Mutating a nanobody against ABC-three component system middle component 5

The target, ABC-three component system middle component 5 from Rhodobacterales, or possibly one domain of it: MIGRLWFAQLDIYDCMRRMACLMSLRPDGFFRERLYILDFYFANSPMLHHTKMKIDVRSQFRELRIPRPEKSFVTYPSARLLFHQMEPVQKDALSALLGKGLAQPVKDDPRVLTLSAEGRSLYDSKLRHHIDDHEIDLATFLIEDFGPVGEDGMRALRESTGLRRAS

The starting nanobody: QVQLQESGGGLVQPGGSLRLSCAASGRTSGIVAGSWFRQAPGKEREFVAVALWIFGLTFYADSVQGRFTVSRDDAKNTVYLQMNSLKPEDTAVYYCAIRVWRSSNRYSVYWGQGTQVTVSA

A model of the two together, with the target as the first chain:
Amino acid sequence: MIGRLWFAQLDIYDCMRRMACLMSLRPDGFFRERLYILDFYFANSPMLHHTKMKIDVRSQFRELRIPRPEKSFVTYPSARLLFHQMEPVQKDALSALLGKGLAQPVKDDPRVLTLSAEGRSLYDSKLRHHIDDHEIDLATFLIEDFGPVGEDGMRALRESTGLRRAS
Amino acid sequence: QVQLQESGGGLVQPGGSLRLSCAASGRTSGIVAGSWFRQAPGKEREFVAVALWIFGLTFYADSVQGRFTVSRDDAKNTVYLQMNSLKPEDTAVYYCAIRVWRSSNRYSVYWGQGTQVTVSA
């Protein structure tokens, strides 16, 4: 029996599913680094308790009723360590979405990634049924409250999380 | 509850081929991924290949890329691993793993018992 928090190689499906969900909820798209950080918290929501949040954001977070990490003989990895460990799976998942033509760069800014028409169709017809209401609520919080797009959106997100990743 | 039955292993010469099968039975609705792992003596279990149902994609470990092909038969709930150009370092017990979606935030991963593959002159 493997006593890990999650099986990295078995998670590529789940990572692709999560990224498609985030992109479906934000049609304007994502820079890669923002997508990676929000996906990390989508996958590891208890770690949100360890981020800096303004009072109105923390009030919204509290409504999600996400439990704090429990103490155990096995210490949870730090967010930074786990985020680093997820890098190969996240890169492979995003590369696969792009290579399959399910995600694409925006014409006016190739650094911004969105679902393609094919990706939207696959999401609506098949993936949507594998995403429950709690996951939608969490993803919406991540996009709209926790890491909203703005002029300094990446700087604020990096400061609140302590996470960063060079493209 | 999902039960997995692996088959197709055996002894083969270097350069030979084998085809492994992994048949799933029981509560098989919601299969989203079928994977192969292997474990050689004295080594940790390592990823070999995965087929994703919804995305229609396959992924391979670097060591088997171009030689192995993972596939599926939806009617039979079966995952296959076609292994060509086999090398002695491919000698291992091969395990099937099936990922089944049940609800948000639930891991439902089922493992087979393993099948031996031996590649020797």
């Amino acid at each position: 029996m493997i006593g890990r928090l999650w099986f990295a190689q078995l998670d590529i499906y789940d990572c692709m599913r999560r990224m498609a969900c985030l992109m479906s909820l934000r049609p304007d798209g994502f820079f890669r680094e923002r997508l990676y950080i929000l996906d990390f918290y989508f996958a590891n929501s208890p770690m949100l308790h360890h981020t800096k949040m303004k009072i109105d954001v923390r009030s919204q977070f509290r409504e999600l009723r996400i439990p704090r990490p429990e103490k155990s003989f096995v210490t949870y990895p730090s967010a930074r360590l786990l985020f680093h460990q997820m890098e190969p799976v996240q890169k492979d998942a995003l590369s696969a979405l792009l290579g399959k033509g399910l995600a694409q760069p925006v014409k006016d800014d190739p650094r911004v990634l969105t679902l393609s028409a094919e990706g939207r169709s696959l999401y609506d017809s098949k993936l949507r049924h594998h995403i429950d209401d709690h996951e939608i609520d969490l993803a919406t919080f991540l996009i709209e409250d926790f890491g909203p797009v703005g002029e300094d959106g990446m700087r604020a997100l990096r400061e609140s999380t302590g996470l960063r990743r060079a493209s | 509850q999902v039960q997995l039955q692996e088959s197709g292993g055996g002894l083969v010469q270097p350069g030979g081929s084998l085809r492994l099968s992994c048949a799933a039975s029981g509560r098989t609705s919601g299969i989203v991924a079928g994977s192969w792992f292997r474990q050689a003596p004295g080594k940790e279990r390592e990823f070999v290949a995965v087929a994703l149902w919804i995305f229609g994609l396959t992924f391979y470990a670097d060591s088997v890329q171009g030689r192995f092909t993972v596939s599926r038969d939806d009617a039979k709930n079966t995952v296959y691993l076609q292994m060509n150009s086999l090398k002695p370092e491919d000698t291992a017990v091969y395990y099937c793993a099936i990922r089944v979606w049940r609800s948000s935030n639930r891991y439902s991963v089922y493992w087979g018992q393993g099948t031996q593959v031996t590649v020797s002159a």

The site is largely helical. In the binder's CDR2, F55 lies against target Y13, M16, L97, L102, L122 and L127, with L52, I54, L57 and F59 on the surrounding surface. CDR3 reaches target L10, D11 and H130, while CDR1 and the framework touch target Q9, L10 and Y13.

All structures and binding changes here are computational predictions, and none has been checked by measurement. Every mutation is made in the binder, and each mutant is compared with its parent, the best design so far. Numbering runs sequentially along each chain and follows no antibody scheme.

1. The first mutant combines F55→Y, F59→I, R99→I and Y107→R. F55 occupies the hydrophobic patch just described, F59 touches target I12, M16 and A96, R99 bonds to target D11 and the L10 backbone, and Y107 has no steady partner. Predicted binding strength seems level with the parent, which stays. The pose shifts: Y55 hydrogen-bonds to the target backbone but leaves L97, L102 and L122, I59 moves to target Q9, I99 rests on target L10, and R107 pairs with target D14 near the like-charged R17. Gains and losses may cancel.

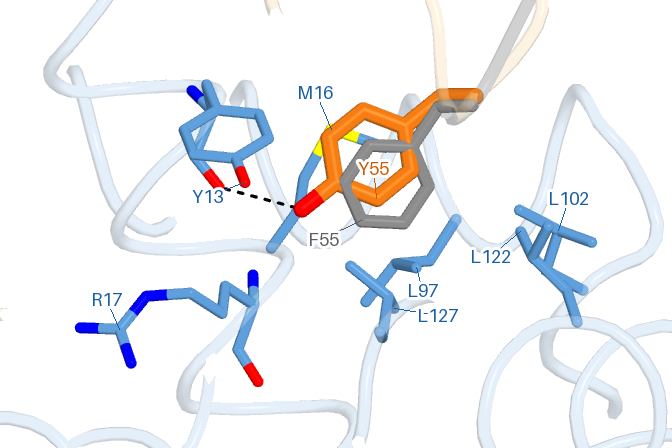
F55→Y among target Y13, M16, R17 and nearby leucines, with the old side chain gray, the new one orange and target residues blue. Here and below, any dashes link polar atoms that lie close in one sampled model; the text goes by what most predictions agree on, which may be fewer bonds.

2. G30→N changes a residue with no steady contact, and R99→L replaces the arginine that forms a salt bridge with target D11. The prediction for this pair: binding up against the parent, so both are carried forward. L99 lies against target W6 and L10, while N30 only grazes target H129 and H130. The pose shifts, bringing binder F37 onto W6 too. Covering this nonpolar surface may be worth more than the salt bridge, though neither mutation is tested alone.

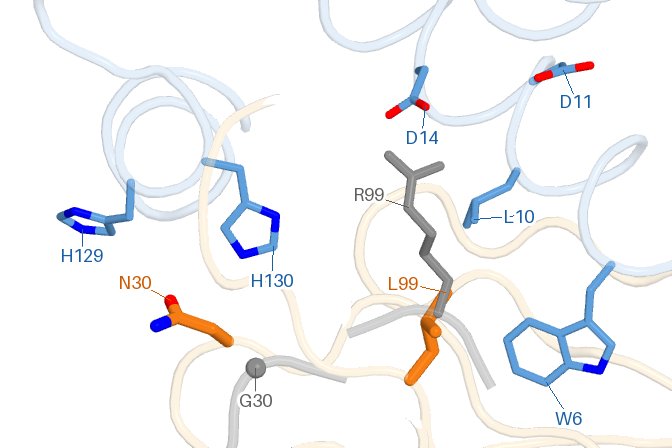
R99→L and G30→N, with target W6, L10, D11, H129 and H130.

3. A33→I enlarges a CDR1 side chain that touches target W6. Here the mutation keeps predicted binding steady, and the parent stays. I33 still meets W6. Binder A97 and V109 gain contacts with target W6 and I2 respectively, while F55 loses target L122, apparently for no net benefit.

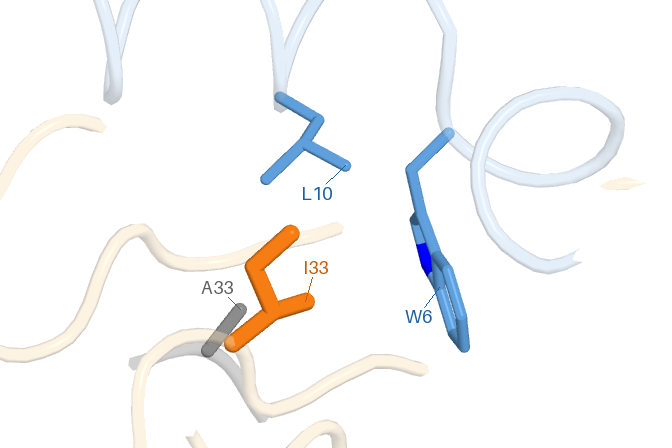
A33→I beside target W6 and L10.

4. N30→P and L57→S replace a residue grazing target H129 and H130 and a leucine resting on target M16, A96 and K100. Modelled binding seems far weaker than for the parent, and both are dropped. P30 contacts target H130, but S57 only brushes target K100, whose hydrogen bond moves from the backbone of binder G56 to that of F55. Losing leucine's nonpolar cover is a plausible cause, although proline could also strain CDR1.

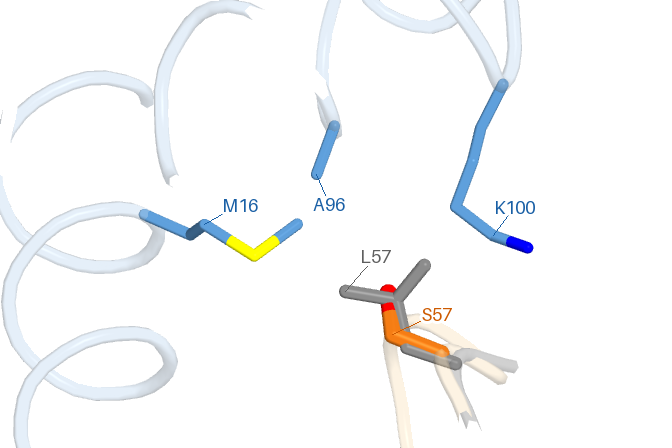
L57→S beside target M16, A96 and K100.

5. This mutant carries S35→R, F59→Y, L99→S and Y107→N. In the parent, S35 touches target W6, F59 target Q9 and I12, L99 target W6 and L10, and Y107 target L10 and D14. The computed result: binding sharply down, so none is kept. In a shifted pose, R35 forms a salt bridge with target D11 and Y59 a hydrogen bond with target D92, but S99 has no steady contact and N107 scarcely reaches the target. The new polar bonds probably fail to repay the packing lost around W6 and L10.

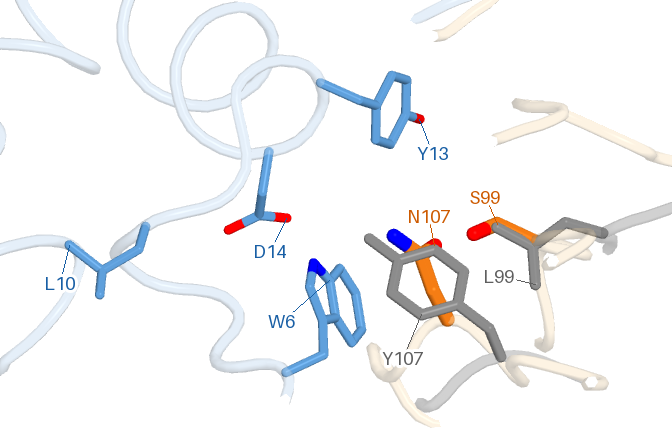
Y107→N and L99→S, with target W6, L10, Y13 and D14.

6. A97→Y and W101→S both fall in CDR3, where A97 has no steady contact and W101 lies on target H130 and D132. Here the pair is expected to hold binding steady, and the parent stays. Y97 reaches target L5, F7 and L10 and hydrogen-bonds to the L5 backbone, while S101 hydrogen-bonds to target H130. An aromatic ring gained in one place may offset one lost in another.

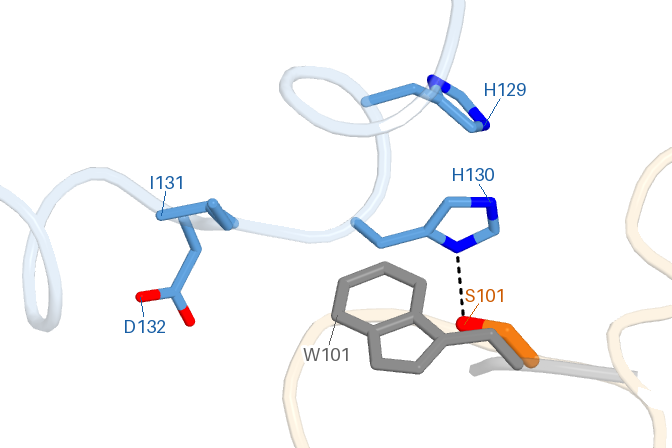
W101→S beside target H129, H130, I131 and D132.

7. F55→H and L57→F alter CDR2, where F55 contacts target Y13, M16, L102, L122 and L127, and L57 contacts target M16, A96 and K100. Predicted binding strength seems far lower than for the parent, and the mutant is set aside. It cannot be placed reliably on the target, so there are no new contacts to read. Polar histidine may suit the leucine-rich patch poorly, and phenylalanine may crowd position 57, but this mutant cannot separate the two.

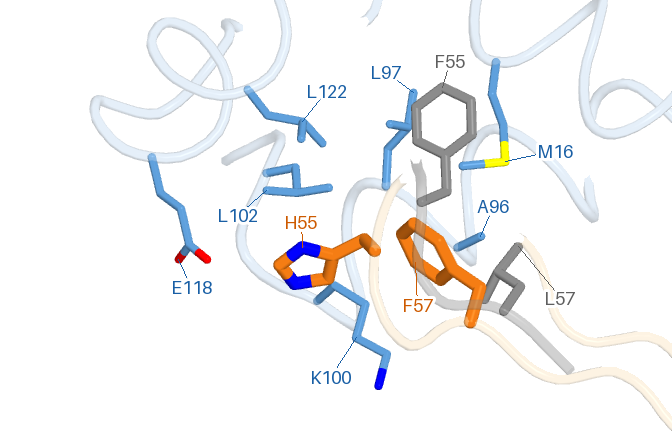
F55→H and L57→F, with target M16, A96, K100, L102 and L122.

8. A33→L returns to the alanine touching target W6. With leucine on the binder, the prediction is binding up, and this mutant becomes the parent. L33 meets W6, binder A97 and V109 gain target W6 and I2, and F55 loses target L122. Isoleucine produced the same changes without a gain, so the contacts do not explain the difference. Leucine branches farther from the backbone and may simply fit more comfortably.

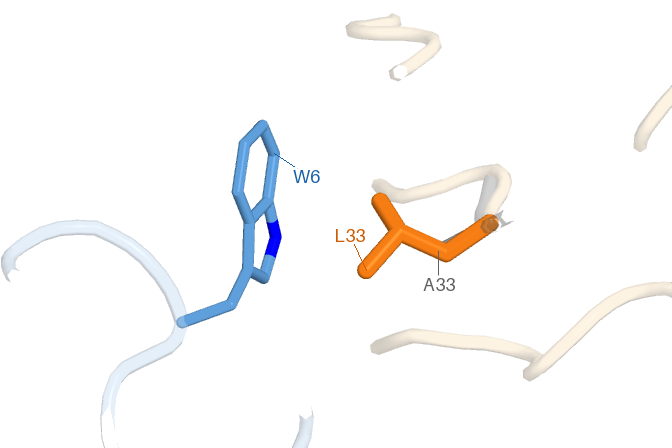
A33→L beside target W6.

9. L52→I reshapes a CDR2 side chain lying on target Y13. Here the mutation leaves computed binding about the same, and L52 stays. I52 keeps Y13 and adds target Q9, while binder F55 regains target L122. The position appears to tolerate either isomer.

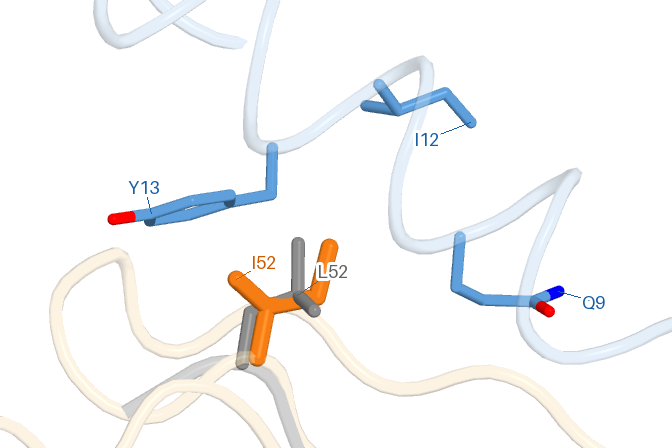
L52→I beside target Q9, I12 and Y13.

10. F59→L replaces the ring that rests on target Q9 and I12. Modelled binding strength seems lower than for the parent, so F59 is retained. L59 makes only glancing contact with those residues, and other contacts go too, including the salt bridge from binder D74 to target K126. Leucine probably lacks the reach and broad face of the ring.

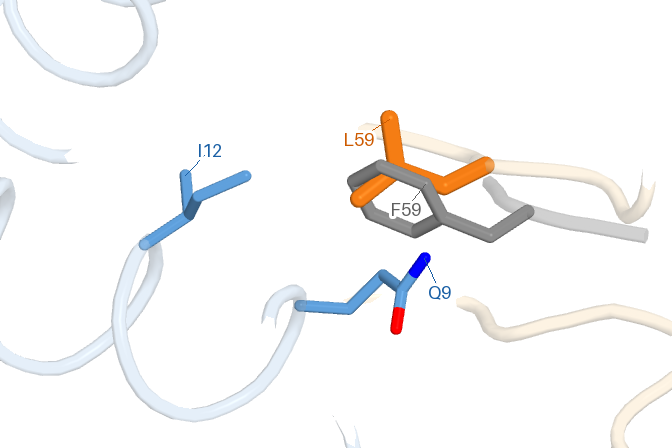
F59→L beside target Q9 and I12.

11. F55→D changes only the residue in contact with target Y13, M16, L102 and L127. The prediction for aspartate: binding far down against the parent, which stays. No dependable pose emerges. The mutation removes a large nonpolar ring and offers a charge to a hydrophobic patch, where shedding its water would likely be costly.

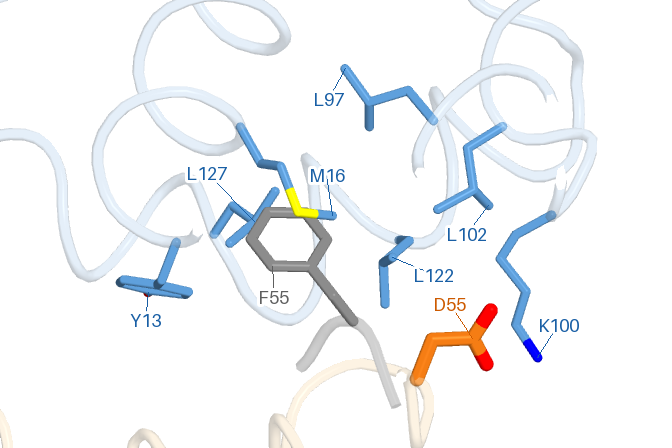
F55→D among target Y13, M16, L102, L122 and L127.

12. G56→L, V100→L, S104→T and R106→K come together. The backbones of G56 and S104 hydrogen-bond to target K100 and D132 respectively, while binder V100 and R106 have no steady partners. Here the set raises predicted binding, and all four pass into the new parent. T104 keeps its backbone bond, adds hydrogen bonds to target D132, H134 and E135, and nestles against the last two. The other three gain no contacts. Threonine, with a hydroxyl for bonding and a methyl for packing, is the likeliest contributor, but its effect is not isolated.

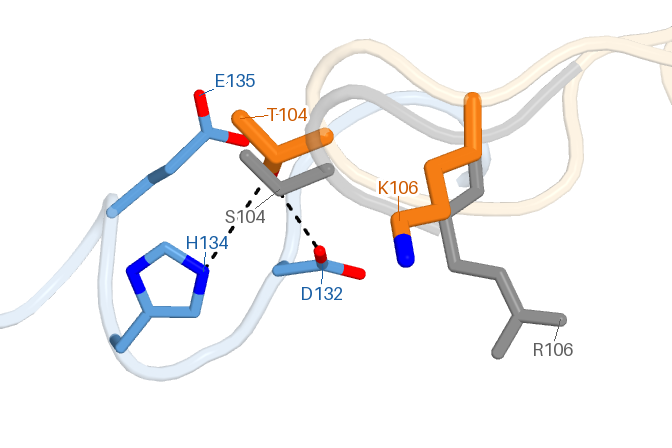
S104→T and R106→K, with target D132, H134 and E135.

13. This mutant combines L33→W, S35→E, F55→E and A97→L. Binder L33, S35 and A97 all touch target W6, S35 also through a hydrogen bond, while F55 sits in its usual patch. Computed binding seems far weaker than for the parent, and nothing is kept. The pose is too uncertain to interpret. A charge at position 55 echoes F55→D and could be enough, though three larger side chains may also crowd W6.

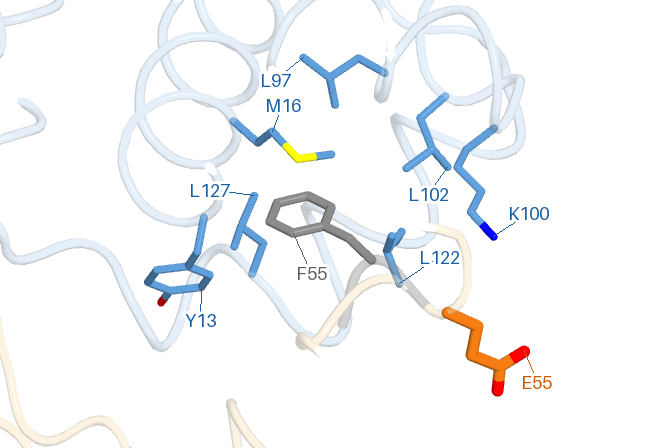
F55→E, laid onto the parent's pose, among target Y13, M16, L102 and L127.

14. W101→Y exchanges the ring lying along target H129, H130, I131 and D132. The modelled outcome: binding flat against the parent, so W101 stays. Y101 still touches H129 and H130, loses I131, and hydrogen-bonds to target D132 and the H130 backbone. Those bonds may compensate for the smaller ring.

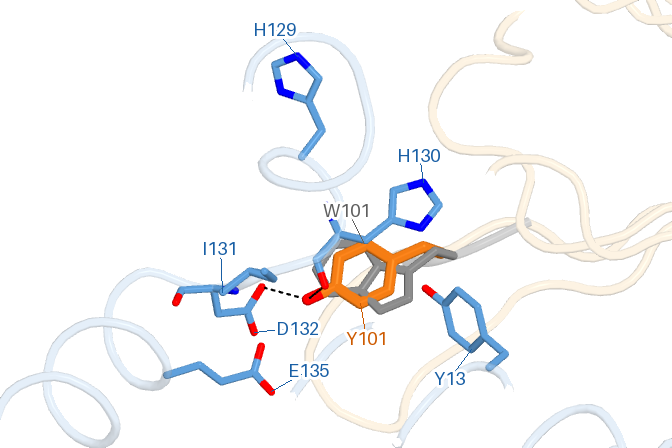
W101→Y beside target H129, H130, I131 and D132.

15. L52→I and L57→F replace one leucine on target Y13 and another on target M16, A96 and K100. Here the pair lowers predicted binding, and the parent stays. Both new residues keep the same partners, while F55 regains target L122 and T104 loses its packing against target H134, so the contacts offer no clear explanation. Because L52→I alone was neutral in an earlier parent, suspicion falls on the bulkier, stiffer F57.

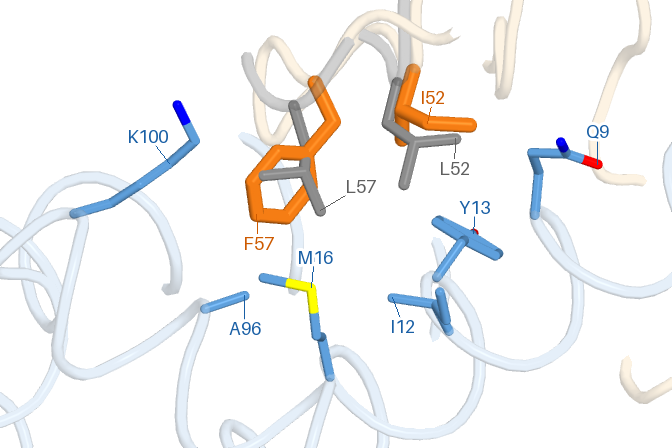
L57→F and L52→I, with target Y13, M16, A96 and K100.

The best design overall is mutant 12, carrying G30→N, A33→L, G56→L, R99→L, V100→L, S104→T and R106→K. It is predicted to bind far better than the starting nanobody, and its interface is modelled with confidence.

Its sequence: QVQLQESGGGLVQPGGSLRLSCAASGRTSNIVLGSWFRQAPGKEREFVAVALWIFLLTFYADSVQGRFTVSRDDAKNTVYLQMNSLKPEDTAVYYCAILLWRSTNKYSVYWGQGTQVTVSA

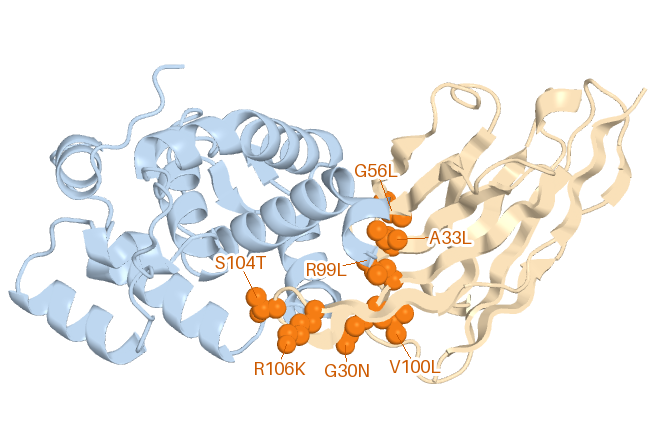
The final complex, with the target pale blue, the binder pale orange and side chains that differ from the start as orange spheres.

The predictions favor a binder that covers three areas. The first is the hydrophobic surface around target Y13, M16, L102 and L127, met by phenylalanine at binder position 55 with I54 beside it. Nearby, they favor leucine at 57, phenylalanine at 59, and either leucine or isoleucine at 52. The second is target W6 and L10, covered by leucines at binder positions 33 and 99, with S35, F37 and A97 also surrounding W6. The third is the largely polar stretch from target H129 to E135, which accepts tryptophan or tyrosine at binder position 101 and appears to suit threonine at 104.

The clearest things to avoid are a negative charge at binder position 55 and trimming F59 to leucine. Evidence from combined mutations also argues against histidine at 55, serine or phenylalanine at 57, and trading the nonpolar cover of target W6 and L10 for polar or charged side chains.